Student: The target is a putative ATP-dependent zinc protease domain-containing protein from a Candidatus Woesearchaeota archaeon.

Target sequence: MPSKLNVKKRDVIGIEMPVTIHGLKESKKVKAKIDTGASLSSIDMKLASEVGLSLGNKTKLVKQAHGNTLRPTARVKLTINGETMKTEFTLADRRHLKYKVLIGLNVLKKGGFLIDPLKK

Starting minibinder: DPLIELIQSLDVERITAAQLRNVYDRAIARAEERVLAALLALLVKMFAKYDSEALYQLIEQVNIYAAGPDSERGRRARRRAQRKVEELIREIEQ

Tutor: All structures and outcomes here are computed, with each verdict drawn from a predicted interface and none from a measurement.

Student: The first round changes the binder's Tyr56→Asp. In helix 4, the tyrosine lies against the target's Met45, Asp93 and Arg95. What happens?

Tutor: The predicted effect is strongly negative, and the binder can no longer be placed reliably. Aspartate removes a broad ring and brings negative charge near the target's Asp93, and both probably hurt. The starting design remains our template, the best design so far.

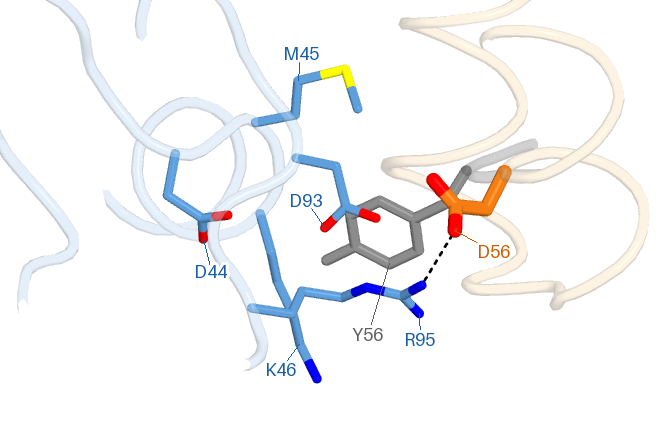
Tyr56→Asp near target Met45, Asp93 and Arg95, with the old side chain gray, the new one orange and target residues blue. These views use one predicted model apiece and draw its polar contacts as dashes; the text goes by what most predictions agree on, which may be fewer bonds.

Student: What about Asn63→Ser, also in helix 4? The asparagine touches the target's Thr69 and Leu70, and its backbone hydrogen-bonds to that of Leu70.

Tutor: The calculation favors it, so Ser63 joins the template. The backbone link survives, and serine adds a hydrogen bond to Leu70's backbone. Its short hydroxyl side chain may fasten this target strand more neatly than the amide.

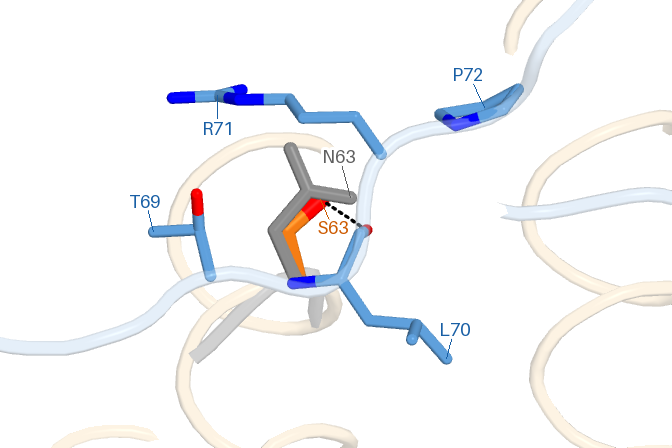
Asn63→Ser beside target Thr69, Leu70, Arg71 and Pro72.

Student: Leu43→Gln alters a helix 3 residue with no lasting target contact. Does that matter?

Tutor: It is heavily disfavored. Glutamine makes no lasting contact either, but elsewhere binder Gln8 loses a hydrogen bond to target Asn57, and binder Lys45 and Asp51 lose their packing with target Leu55 and Lys46, respectively. Leucine probably supports the binder's own fold.

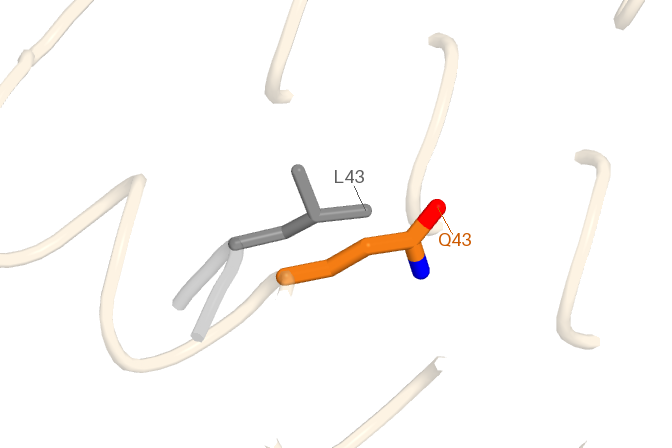
Leu43→Gln, with no target residue near enough to draw.

Student: And Ala37→Gln, where helix 3 rests against the target's Thr59?

Tutor: The predicted effect is negative. Glutamine keeps that contact and adds a hydrogen bond to Thr59, but burying a larger polar group may cost more than the bond repays.

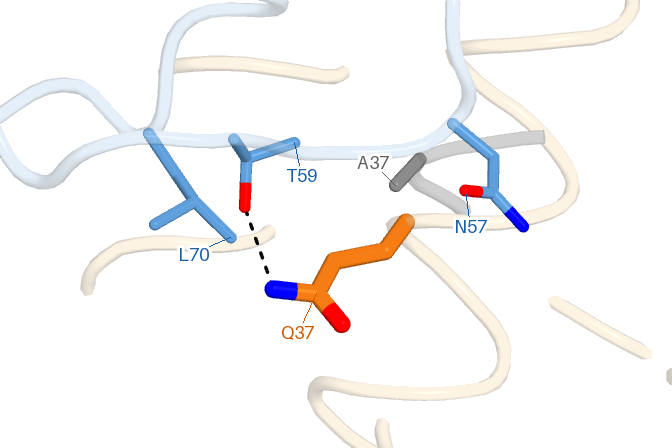
Ala37→Gln near target Asn57, Thr59 and Leu70.

Student: How does Ala37→Asn do, replacing that same alanine beside target Thr59?

Tutor: The calculation strongly disfavors it. Asparagine touches the target's Asn57 and Thr59, hydrogen-bonding to the former's backbone and to the latter. Those contacts don't explain the loss, though asparagine suits helices poorly. Alanine stays.

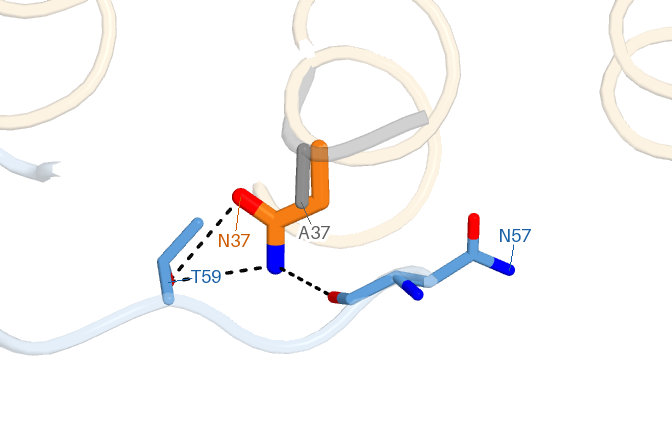
Ala37→Asn beside target Asn57 and Thr59.

Student: Next is Ile64→Leu in helix 4. The isoleucine only grazes the target's Asn68 and Thr69.

Tutor: Here the predicted effect is negative. Leucine settles against Thr69, so the contacts offer no clear explanation. We keep isoleucine.

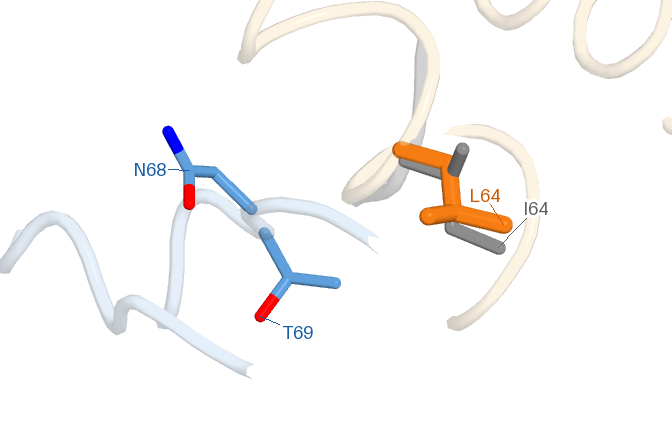
Ile64→Leu near target Asn68 and Thr69.

Student: What of Phe47→Leu? That helix 3 ring leans on the target's Met45 and Lys46.

Tutor: Its predicted effect is positive, and the template now carries Leu47 with Ser63. Leucine keeps both contacts and gains a backbone hydrogen bond with Lys46. Binder Lys45 also gains one with target Ser49, although binder Gln8 loses its bond to target Asn57. The smaller hydrophobic side chain may let the two helices sit closer.

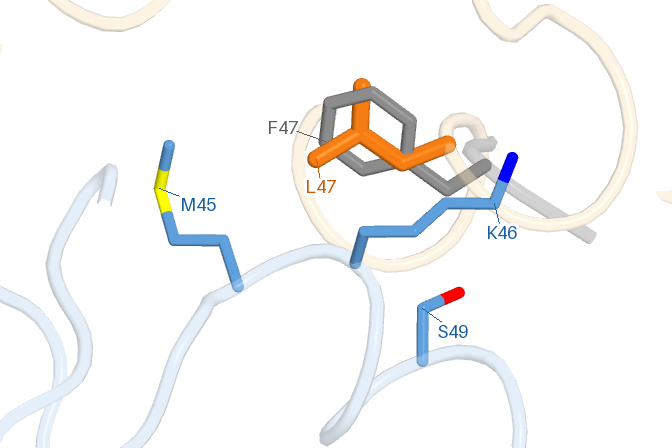
Phe47→Leu against target Met45, Lys46 and Ser49.

Student: Then consider the binder's Lys45→Tyr. Besides that bond to target Ser49, the lysine lies along target Leu55.

Tutor: The calculation is essentially indifferent, so lysine stays. Tyrosine preserves both interactions and hydrogen-bonds to the backbone of target Leu53 and Leu55, while binder Glu33 gains a bond to target Thr59. Perhaps either side chain covers Leu55 adequately.

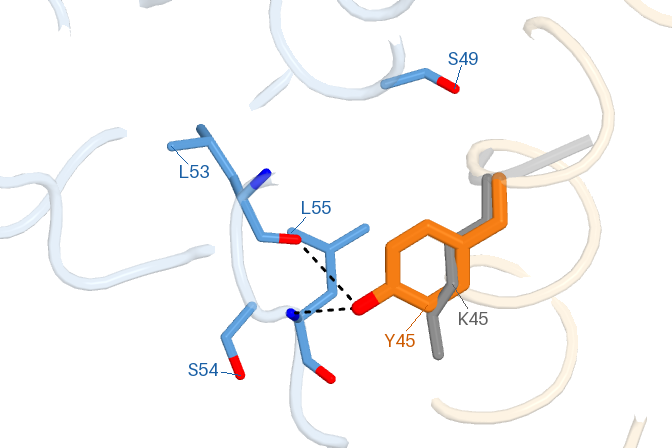
Lys45→Tyr near target Ser49, Leu53 and Leu55.

Student: In helix 5, Arg73 touches the target's Gly67 and hydrogen-bonds to the backbone of its Asn68. How does Arg73→Met fare?

Tutor: The predicted effect is neutral. Methionine still meets Gly67 but gives up the hydrogen bond, which suggests that bond contributes little. The template keeps arginine.

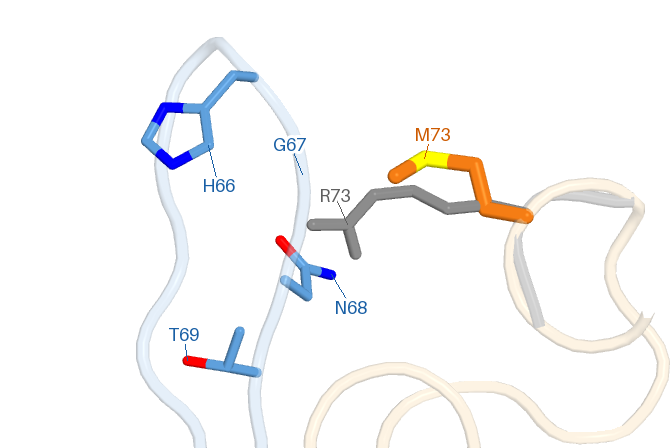
Arg73→Met beside target His66, Gly67 and Asn68.

Student: What does Ser63→Met do, given serine's hydrogen bonds to the backbone of target Leu70?

Tutor: It is neither favored nor disfavored, and serine remains. Methionine retains the backbone-to-backbone link and trades the other bond for contact with target Met45, Leu70, Arg71 and Pro72. Binder Glu33 and Leu40 gain contacts with target Thr59 and Pro72, respectively, while binder Tyr56 leaves Met45. The gains and losses seem to cancel, and smallness is evidently not required here.

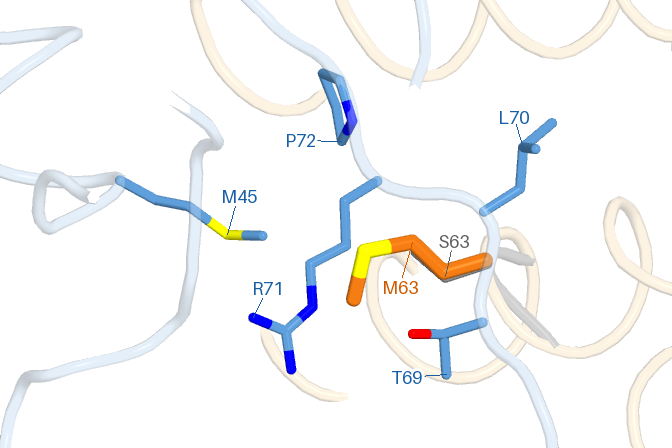
Ser63→Met among target Met45, Leu70, Arg71 and Pro72.

Student: And Leu47→Ala? The leucine contacts target Met45 and Lys46, with a backbone hydrogen bond to the latter.

Tutor: That change is disfavored. Alanine holds no lasting contact, binder Lys45 and Ala48 lose their backbone bonds with target Ser49, and binder Asp51 no longer nestles against Lys46. This position appears to need enough hydrophobic bulk to reach the target, with leucine fitting better than phenylalanine.

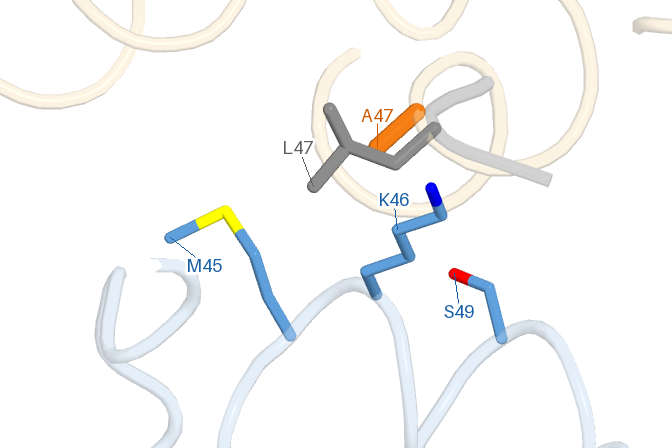
Leu47→Ala facing target Met45, Lys46 and Ser49.

Student: Over in helix 1, Ile4 just brushes the target's Asn57. What comes of Ile4→Lys?

Tutor: The prediction hardly moves, and the change is not kept. Lysine has no persistent target contact, though binder Glu33 picks up a hydrogen bond to target Thr59. Position 4 seems peripheral.

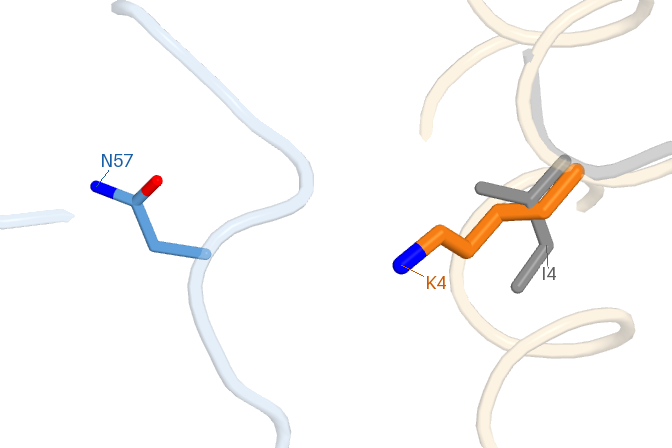
Ile4→Lys near target Asn57.

Student: Asp51→Glu falls in a binder loop, where the aspartate touches target Lys46 and forms a salt bridge with it.

Tutor: The predicted effect is negligible, so aspartate stays. Glutamate maintains both interactions, presumably because the flexible lysine can meet an acid of either length.

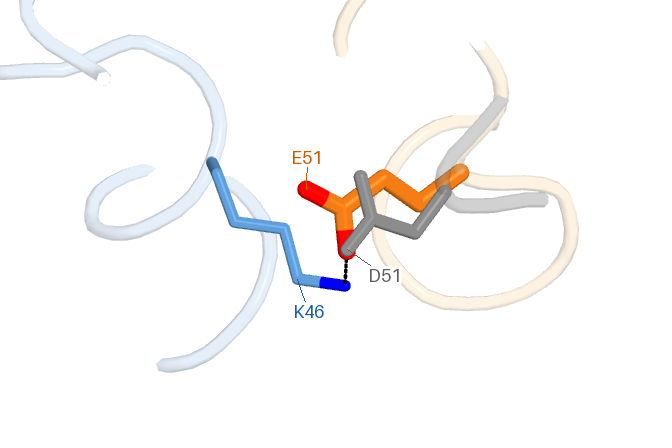
Asp51→Glu beside target Lys46.

Student: What about Arg73→Tyr, replacing the arginine that meets target Gly67 and bonds to Asn68's backbone?

Tutor: It comes out level with the template and is set aside. The ring lies against the target's His66 and Gly67 without that hydrogen bond. This site appears to accept quite different large side chains.

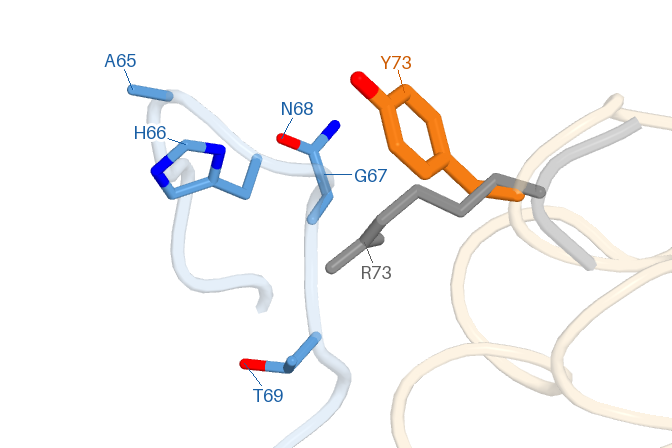
Arg73→Tyr near target His66, Gly67 and Asn68.

Student: Now Gln8→Ser, in helix 1. In the current template, glutamine only skims the target's Gly56 and Asn57.

Tutor: The calculation shows no real preference, leaving Gln8 in place. Serine makes faint contact with Asn57, so there was probably little to lose.

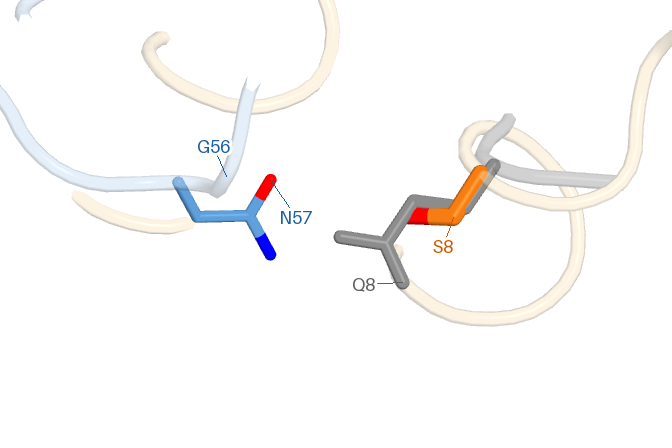
Gln8→Ser near target Gly56 and Asn57.

Student: How does Tyr56→Ala turn out? The ring spans target Met45, Asp93 and Arg95.

Tutor: The predicted effect is negative. Alanine scarcely reaches Asp93 and Arg95 and misses Met45. Binder Leu40 gains contact with target Pro72, and binder Glu53 a hydrogen bond to target His96, without making up the loss. Since even an uncharged replacement suffers, the ring's coverage itself probably matters.

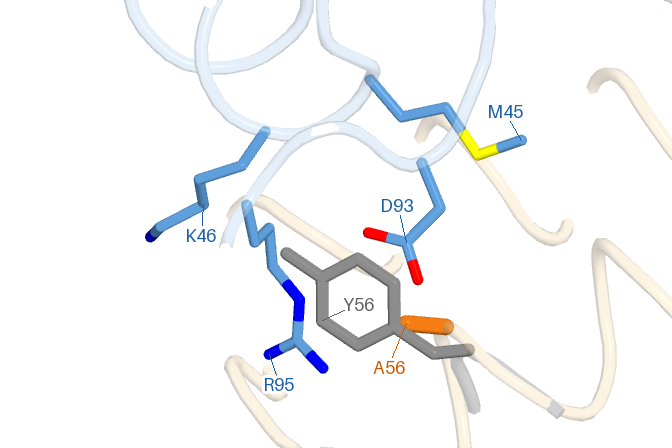
Tyr56→Ala facing target Met45, Asp93 and Arg95.

Student: Take Val44→Leu in helix 3. Valine sits against target Met45 and Leu55 and has a backbone hydrogen bond with Ser49.

Tutor: The calculation disfavors it. Leucine keeps those interactions and extends to target Pro72 and Leu91. Binder Leu40 also reaches Pro72, but binder Tyr56 loses Met45. The extra bulk may disturb a hydrophobic patch that valine already fits.

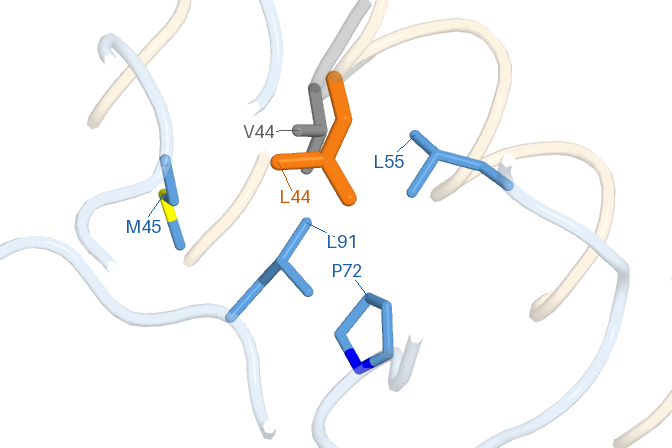
Val44→Leu among target Met45, Leu55, Pro72 and Leu91.

Student: What happens with Ile64→Lys, at that light contact with target Asn68 and Thr69?

Tutor: The predicted effect is about nil, and isoleucine stays. Lysine grazes the same residues. The position tolerates a charge, so it probably needs no hydrophobic contact, and leucine's poorer result remains unexplained.

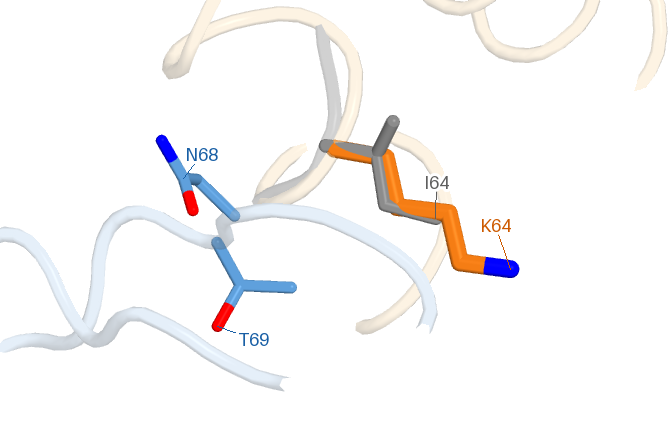
Ile64→Lys near target Asn68 and Thr69.

Student: And Ala41→Ser, where helix 3 meets the target's Leu55?

Tutor: The calculation treats the two about equally, so the change is not adopted. Serine still touches Leu55 and adds a hydrogen bond to the backbone of target Gly56, perhaps just repaying the cost of burying a hydroxyl.

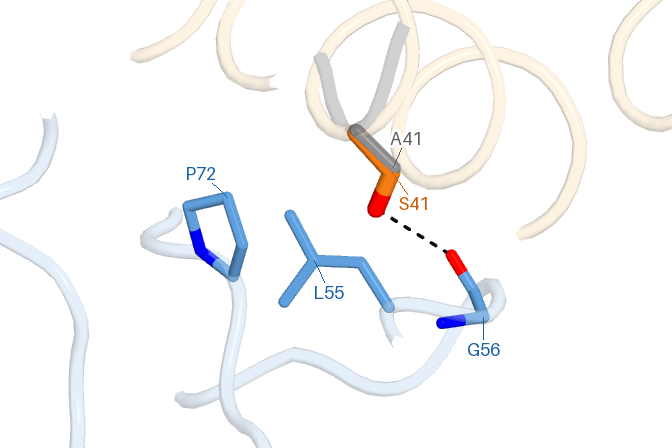
Ala41→Ser beside target Leu55, Gly56 and Pro72.

Student: Which design is best overall?

Tutor: The one carrying Asn63→Ser and Phe47→Leu. The calculation favors it by a wide margin over the start and models its interface with confidence.

Its sequence: DPLIELIQSLDVERITAAQLRNVYDRAIARAEERVLAALLALLVKMLAKYDSEALYQLIEQVSIYAAGPDSERGRRARRRAQRKVEELIREIEQ

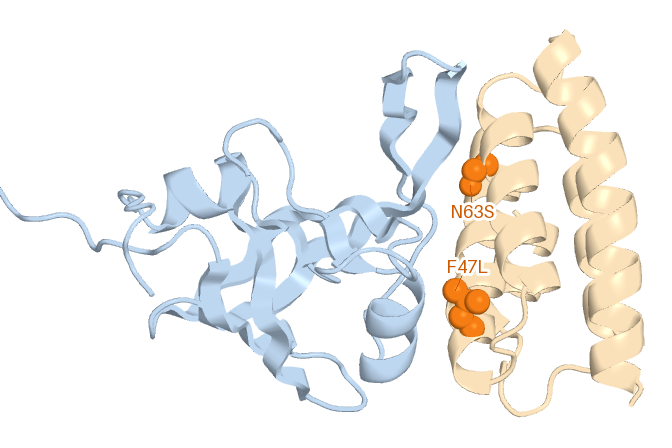
The final complex, with the target pale blue, the binder pale orange and the side chains that differ from the start as orange spheres.

Student: So what does this target want from a binder?

Tutor: The predictions favor a well-fitted hydrophobic surface on helices 3 and 4, around the target's Met45 and Leu55. On the binder, that means compact valine at 44, leucine at 47 and the broad tyrosine ring at 56, with Ile59 also touching Met45. Binder position 63 links to the backbone of target Leu70, and serine or methionine serves there. At the edges, binder Asp51 pairs with target Lys46, where glutamate does as well, and binder Glu53 pairs with target Arg95, though that residue was never varied.

The predictions argue against alanine or aspartate at binder position 56, alanine at 47, leucine at 44 or 64, amides in place of Ala37, and glutamine in place of Leu43, which likely supports the fold. Binder positions 4, 8, 41, 45 and 73 tolerate the changes tried. An added hydrogen bond or contact is not enough by itself to earn a better prediction.